The target is a polyketide cyclase from Eubacteriales, and the binder is a 116-residue nanobody. The site combines a helix bearing aromatic and basic side chains, the tryptophan-containing loop just before it, and a neighbouring patch of strand and loop.

Target sequence: MAEIICTMEERFPAPVETVWNLVTDLDHWQWRSDLKGLTITGPDTFTEHGRDGFSTRFTITCRKANALWEFTLENENLTGTWRGEFRAVEDGTRVTFTERIQPRKWWMRLFARRYLQSQQRRYFEDLQRTLVNRAP

Starting nanobody: EVKLVESGGGLVQPGGSLRLSCAASGSTFRMLVMGWYRQTPGKQRDLVADILYNGGSEYGDSVKGRFTISRDNTKNTVYLQMNSLKPEDTAVYYCYGFADDEDFYWGQGTQVTVSS

Computed backbone of the complex, before any changes:
Amino acid sequence: MAEIICTMEERFPAPVETVWNLVTDLDHWQWRSDLKGLTITGPDTFTEHGRDGFSTRFTITCRKANALWEFTLENENLTGTWRGEFRAVEDGTRVTFTERIQPRKWWMRLFARRYLQSQQRRYFEDLQRTLVNRAP
Amino acid sequence: EVKLVESGGGLVQPGGSLRLSCAASGSTFRMLVMGWYRQTPGKQRDLVADILYNGGSEYGDSVKGRFTISRDNTKNTVYLQMNSLKPEDTAVYYCYGFADDEDFYWGQGTQVTVSS
Repeated sequence: MAEIICTMEERFPAPVETVWNLVTDLDHWQWRSDLKGLTITGPDTFTEHGRDGFSTRFTITCRKANALWEFTLENENLTGTWRGEFRAVEDGTRVTFTERIQPRKWWMRLFARRYLQSQQRRYFEDLQRTLVNRAP
Repeated sequence: EVKLVESGGGLVQPGGSLRLSCAASGSTFRMLVMGWYRQTPGKQRDLVADILYNGGSEYGDSVKGRFTISRDNTKNTVYLQMNSLKPEDTAVYYCYGFADDEDFYWGQGTQVTVSS
């Protein structure tokens, strides 16, 4: 069955460095409402412990400061890649998240696109809220 | 508020049988999928079995032919019949569900111990 690709893009009212630093700070993940924990497991690896009950292992495959963050991801339900693109724009930062997901279970293919889109939207909502609360 | 409550775990000798039950309560959400994972300390959860609302089921390779999953949609309950139990089946068994609100729900876990 084909790979599921979910892309979401949004503009944030903060400089690219500010957005990048917030998103990539693995020690301060608590702004994410979908997580109950995060464990740094190595120099390029970390595990997110989701409130959905699944723990997902990430391996960072590319990091270009203020521009690009990529990793592979896997858990019991899926494997995939994540690509985060950051662009300075006139009034803030444009962020584009792309997930390419291969579900492990056939029934997950029926629901995975909507689920992934919901999680991406939740991420962006958490990010907007956090940037507004830190704005001077 | 959706809650999943497991029952039926315990201690059994090799070759024996157990039947696990898991009931979902506290919501008008339909459980599109219900099933079981199991976890041995220090390892990731393994799929045991799951079953769709309309009856399609899937089994982990290590339990095919020995375990049977079924559900009663009128009670929002899933059942796992475990036959021919082996010591390697010893684990905490977690009920889970995926509801039509597009969220996952988990039970507290029930210990199954197969002791030789």

All structures and binding effects here are computed, not measured. Numbering runs sequentially along each chain rather than by an antibody scheme.

In the starting model, nanobody V33, D50, L52, F98 and F104 gather around target W107, while nanobody L32 and F98 meet target F111. From the framework, Y37 hydrogen-bonds to target N77 and K105, and R45 and W106 to the target backbone at G53 and D52, respectively. Both chains have a W106, so watch which is meant.

## Variant 1: D50R/L52A/Y96M

Assessed for binding, the D50R/L52A/Y96M variant is predicted to be far weaker than the starting design. Nanobody D50 normally forms a salt bridge with target K105 and a hydrogen bond with W107, L52 lies against target W106 and W107, and Y96 grazes the same loop. The variant has no reliable pose. Arginine beside a lysine and a shortened hydrophobic side chain are both plausible liabilities, but their effects cannot be separated.

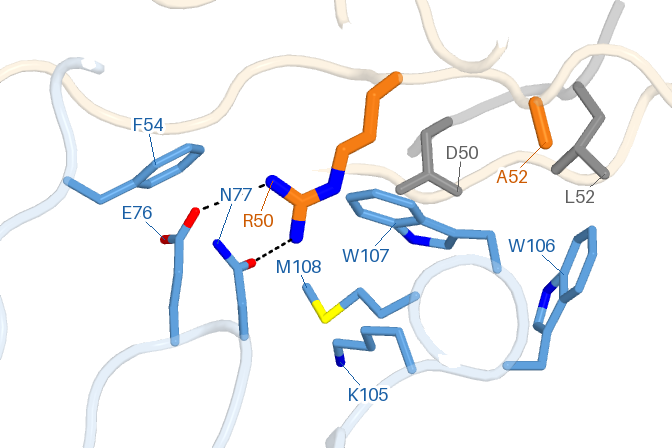
D50R and L52A near target K105, W106 and W107, with old side chains gray, new ones orange and target residues blue. Only one of the repeated predictions is pictured each time, with dashes for its possible hydrogen bonds; some don't hold up in repeat predictions, and the text doesn't count them.

## Variant 2: E58P/F104I

Following E58P/F104I, the nanobody is expected to bind far less tightly than the starting design. Its E58 originally rests on target K105, and F104 in CDR3 sits among target D52, F54, W107 and Y115. No convincing complex emerges. Isoleucine may fill that aromatic pocket poorly, and proline may strain the CDR2 backbone.

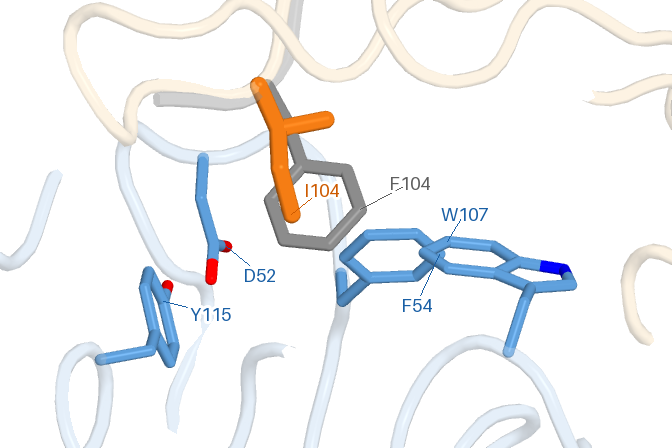
F104I, overlaid on the earlier pose, among target D52, F54, W107 and Y115.

## Variant 3: D50E/E58F/F104L

Grafting D50E/E58F/F104L onto the starting design greatly loosens its predicted grip. The changes lengthen the acid facing target K105 and W107, remove another acid beside K105, and take the ring out of the aromatic pocket. With the new binding geometry uncertain, any of them could be responsible.

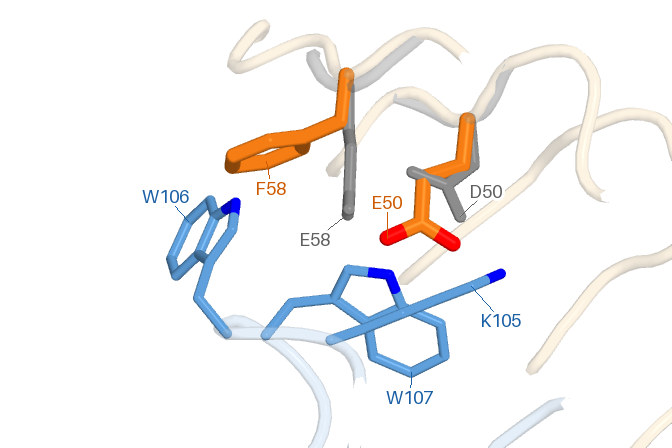
D50E and E58F, overlaid on the earlier pose, beside target K105, W106 and W107.

## Variant 4: G56A/D103E

With G56A/D103E included, the nanobody is predicted to outbind the starting design. Neither original residue holds a steady contact. Now the A56 methyl lies against target W106, and the longer E103 just reaches target R122. Either the added nonpolar contact or the approach of opposite charges could help. Both changes are carried forward in the best design so far.

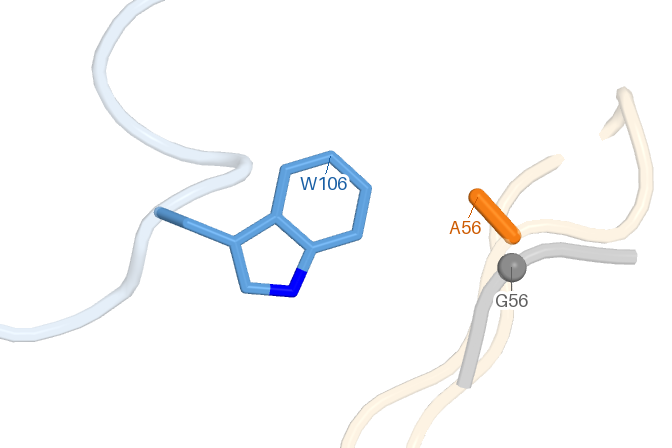
G56A beside target W106.

## Variant 5: F104M

Once F104M is made, the modelled grip is far looser than that of the best design so far. Phenylalanine contacts target D52, F54, W107 and Y115, whereas the methionine variant cannot be placed reliably. This single change suggests that hydrophobicity is not enough, and that the pocket prefers a flat, rigid ring.

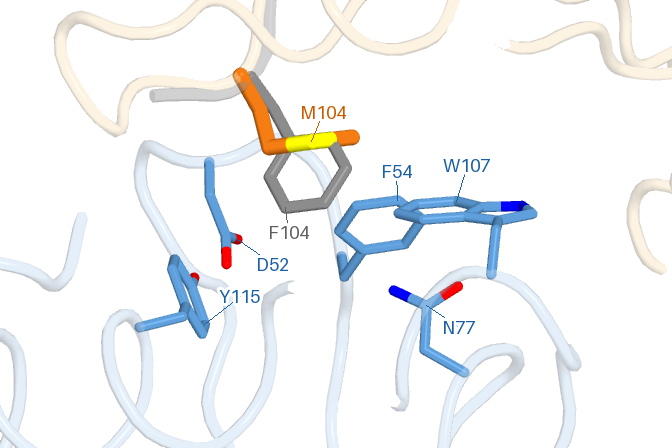
F104M, overlaid on the earlier pose, among target F54, W107 and Y115.

## Variant 6: D50T/L52H

For D50T/L52H, computed binding is much weaker than for the best design so far. There, nanobody D50 hydrogen-bonds to target W107, and L52 covers target W106 and W107. The variant finds no clear pose. Threonine may be a poor substitute for the carboxylate, and histidine may be too polar for the tryptophan surface.

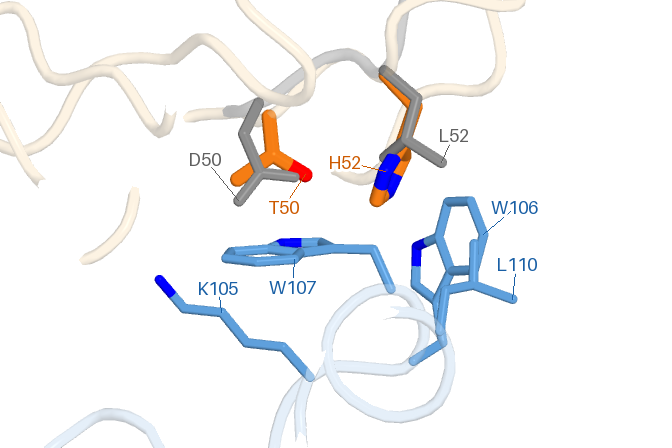
L52H and D50T, overlaid on the earlier pose, near target K105, W106, W107 and L110.

## Variant 7: S57P/Y96N/F104P

Following S57P/Y96N/F104P, the nanobody is predicted to bind less tightly than the best design so far. Its S57 only brushes target W106, and Y96 brushes target K105 and W107, but F104 fills the aromatic pocket. The new contacts are unresolved. Losing two rings and constraining the backbone with two prolines could each contribute.

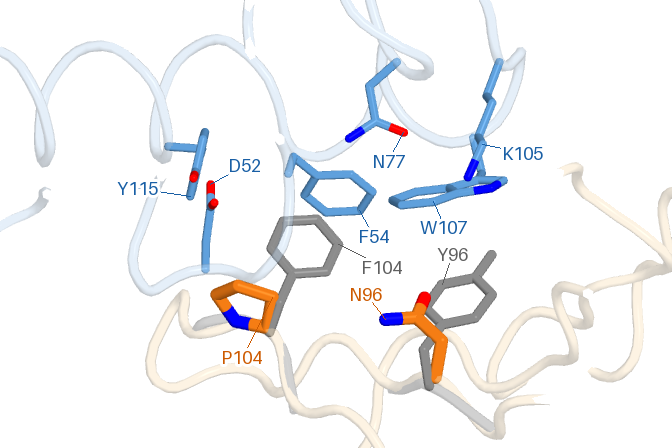
F104P and Y96N, overlaid on the earlier pose, near target F54, K105, W107 and Y115.

## Variant 8: S57T/Y96I

Putting S57T/Y96I into the best design so far sharply weakens its computed hold. Both original residues only skim the target's tryptophan loop, yet the variant has no dependable pose, so direct contacts explain little. The two beta-branched replacements might disturb the nanobody's own packing.

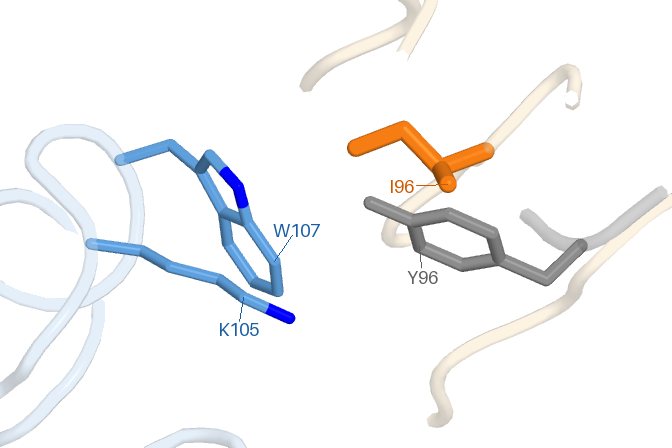
Y96I near target K105 and W107.

## Variant 9: Y96T

As long as it carries Y96T, the nanobody is expected to underperform the best design so far. The tyrosine makes only glancing contact with target K105 and W107, and the threonine's placement is uncertain. This isolates position 96, whose ring may support the binding surface in a way its target contacts do not reveal.

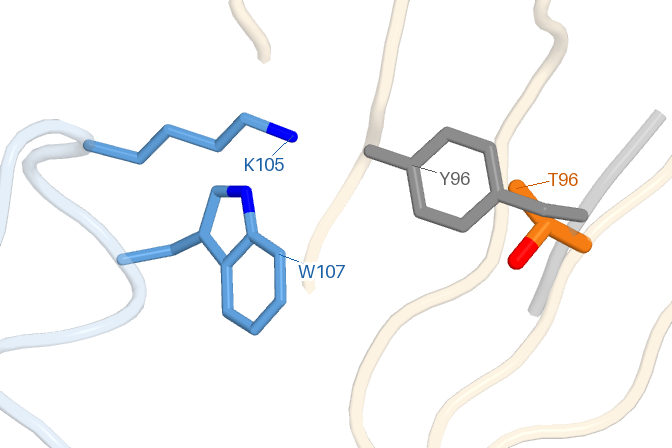
Y96T near target K105 and W107.

## Variant 10: E102M

Once E102M is made, the nanobody is predicted to grip far more tightly than the best design so far. Glutamate contacts only target R114, without a salt bridge, while methionine lies along R114, Y115 and S118. The likely gain is nonpolar packing against the arginine's stalk and the tyrosine ring. Elsewhere, nanobody D50 gains a hydrogen bond and packing with target W106, and L52 trades target W107 for L110. E102M is kept.

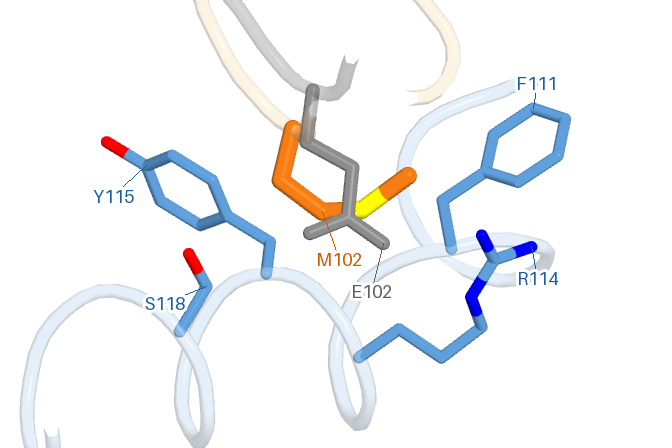
E102M beside target F111, R114, Y115 and S118.

## Variant 11: D101V/E103G/F104R

The D101V/E103G/F104R variant is computed to bind far less strongly than the best design so far. In that design, D101 grazes target S118, E103 now forms a salt bridge with target R122, and the pocket around F104 includes target M108. No trustworthy pose remains, plausibly because the changes remove the bridging acid and bring a charge into a largely nonpolar pocket.

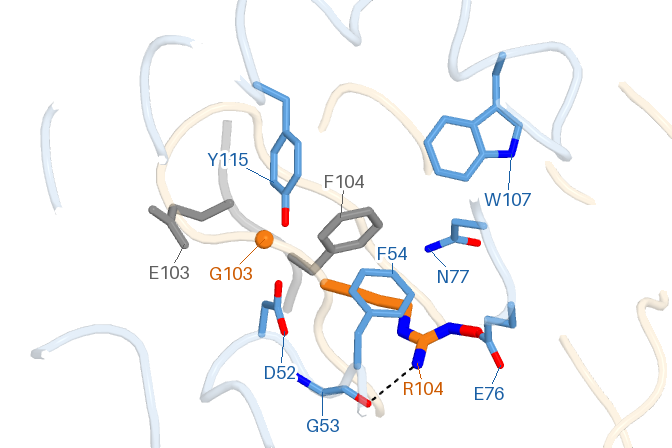
F104R and E103G, with target D52, F54, E76, W107 and Y115.

## Variant 12: Y53S/F98S

Following Y53S/F98S, predicted binding falls far below that of the best design so far. Nanobody Y53 hardly reaches target F111, but F98 nestles against target W107, F111 and Y115. The variant's pose is undetermined. Losing the F98 ring seems the likelier cause, though the pair does not isolate it.

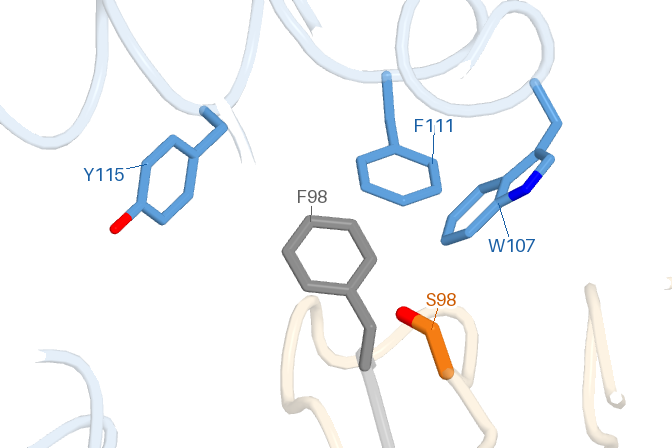
F98S among target W107, F111 and Y115.

## Variant 13: V33N

Grafting V33N onto the best design so far greatly loosens its modelled grip. This CDR1 valine sits against target W107, and with asparagine no well-defined complex appears. Burying an amide without suitable hydrogen-bond partners would be costly, which may explain the loss.

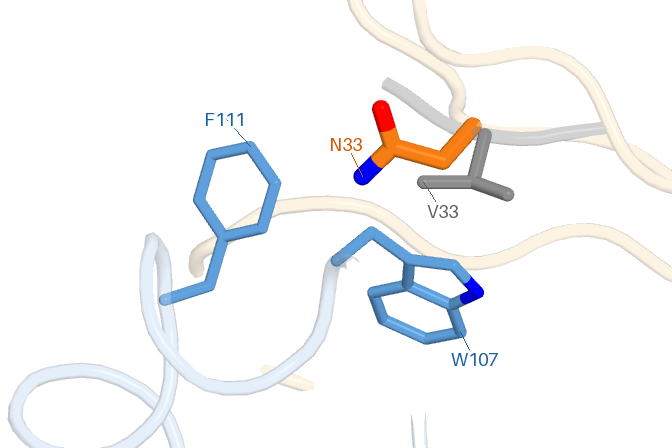
V33N, overlaid on the earlier pose, beside target W107 and F111.

## Variant 14: D50Q/F104Y

With D50Q/F104Y included, the nanobody is predicted to fall far short of the best design so far. Q50 keeps the hydrogen bond to target W107 but loses the one to target W106. Y104 still meets target D52, F54 and W107 but gives up M108 and Y115, and nanobody L52 leaves target L110 and F111. Both changes look conservative, yet together they appear to unsettle the fit against the helix.

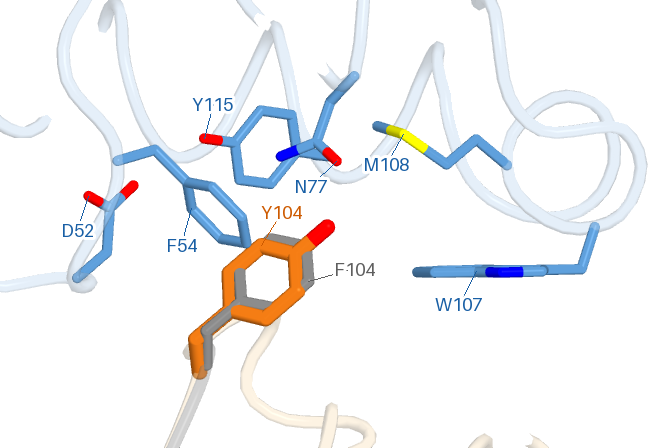
F104Y among target D52, F54, W107, M108 and Y115.

## Variant 15: F98Y

Once F98Y is made, the expected grip is much looser than that of the best design so far. The ring retains target W107 and F111 but loses Y115. Nanobody D50 also stops packing against target W106, and L52 shifts from target L110 and F111 to W107. The added hydroxyl seems hard to accommodate in this aromatic cluster.

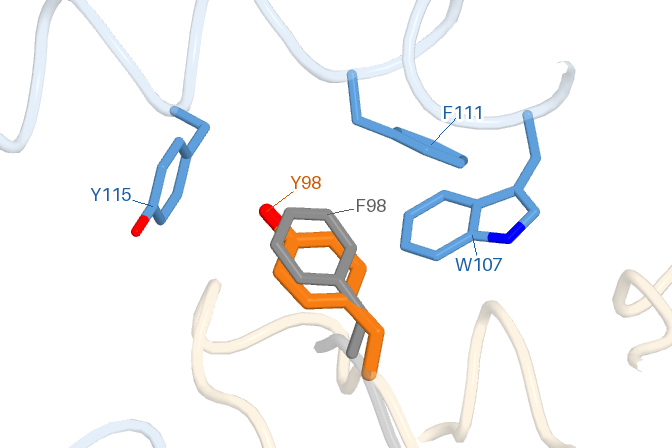
F98Y among target W107, F111 and Y115.

## Variant 16: A56S/Y96S

For A56S/Y96S, modelled binding is far weaker than for the best design so far. The changes put a hydroxyl where A56 meets target W106 and remove the ring near target K105 and W107, leaving no credible pose. The result agrees with Y96T, although S56 may share the blame.

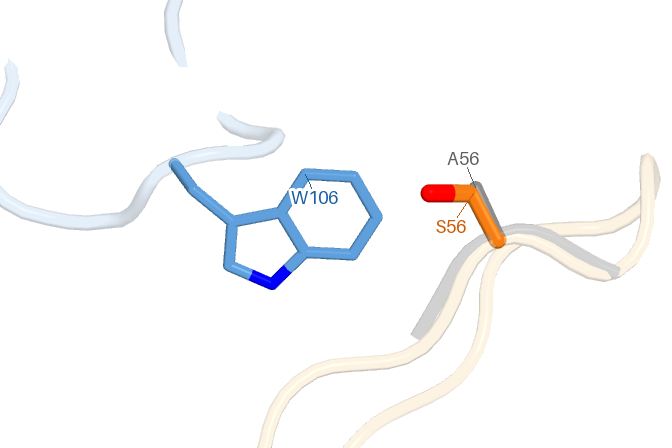
A56S, overlaid on the earlier pose, beside target W106.

## Variant 17: S57A/E58K/D100E

Following S57A/E58K/D100E, the nanobody is predicted to bind more tightly than the best design so far. The local contacts hardly explain it: position 57 still skims target W106, position 58 still rests on it, and position 100 loses a faint contact with target R114. Elsewhere, nanobody Y37 gains a hydrogen bond to target E76, and L52 and Y96 settle against target W107, with L52 leaving L110 and F111. The benefit may therefore be indirect. All three changes are carried forward.

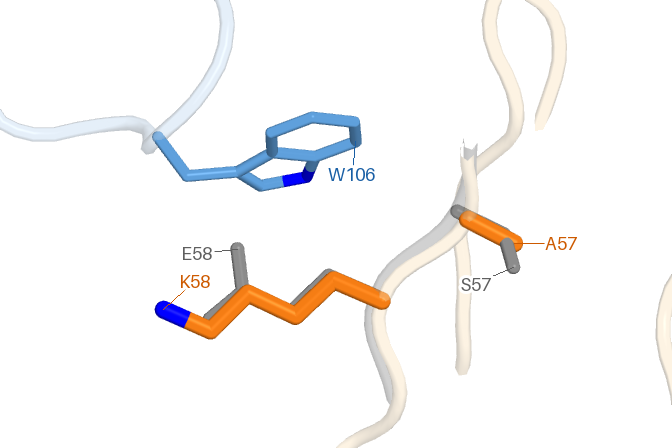
E58K and S57A beside target W106.

## Variant 18: D50G/A56I/E103L

Adding D50G/A56I/E103L to the best design so far greatly weakens its predicted hold. G50 loses the hydrogen bonds to target W106 and W107, I56 only grazes target W106 despite being larger than alanine, and L103 cannot keep the salt bridge to target R122. Nanobody Y96 also loses its hydrogen bond to target W107. These polar losses offer a reasonable explanation, without singling out one change.

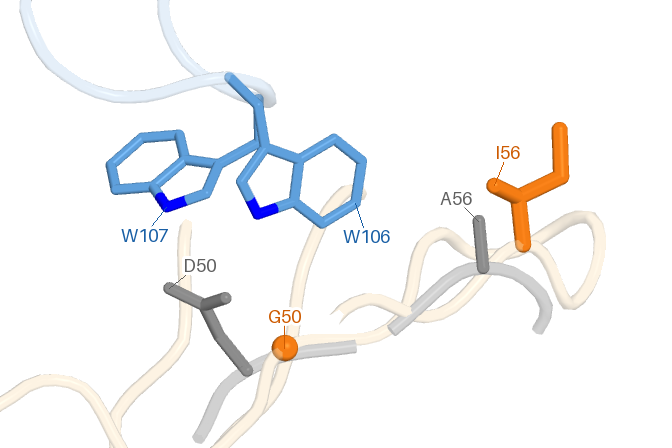
D50G and A56I beside target W106 and W107.

## The resulting design

The best design overall is variant 17, which carries G56A/S57A/E58K/D100E/E102M/D103E. It is predicted to bind far better than the start, with a confidently modelled interface.

Final nanobody: EVKLVESGGGLVQPGGSLRLSCAASGSTFRMLVMGWYRQTPGKQRDLVADILYNGAAKYGDSVKGRFTISRDNTKNTVYLQMNSLKPEDTAVYYCYGFAEDMEFYWGQGTQVTVSS

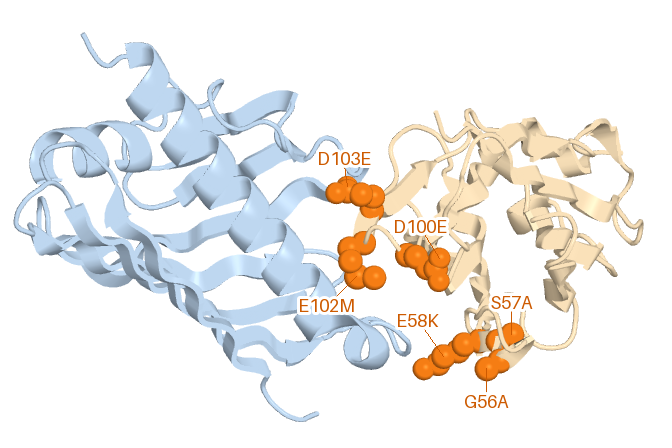
The whole final complex, with the target pale blue, the nanobody pale orange and side chains that differ from the start as orange spheres.

The predictions favor a close nonpolar fit around target F54, W107, F111 and Y115. On the nanobody, that means phenylalanine at 98 and 104, a small hydrophobic valine at 33 and tyrosine at 96, each supported by a single-change variant. The clearest gain is methionine at 102, lying along the target helix.

They also favor keeping nanobody D50 to hydrogen-bond with target W106 and W107, L52 and a compact A56 against that loop, and E103 opposite target R122. These preferences, like that for A57, K58 and E100, rest on combined changes. Framework Y37, R45 and W106 hold the patch around target D52, G53, F54 and E76, but are never varied.

What the predictions discourage is adding polarity to the aromatic core, even one hydroxyl at nanobody position 98, exchanging its rings for smaller or flexible side chains, and treating a lightly contacting residue such as the starting nanobody's Y96 as free to change.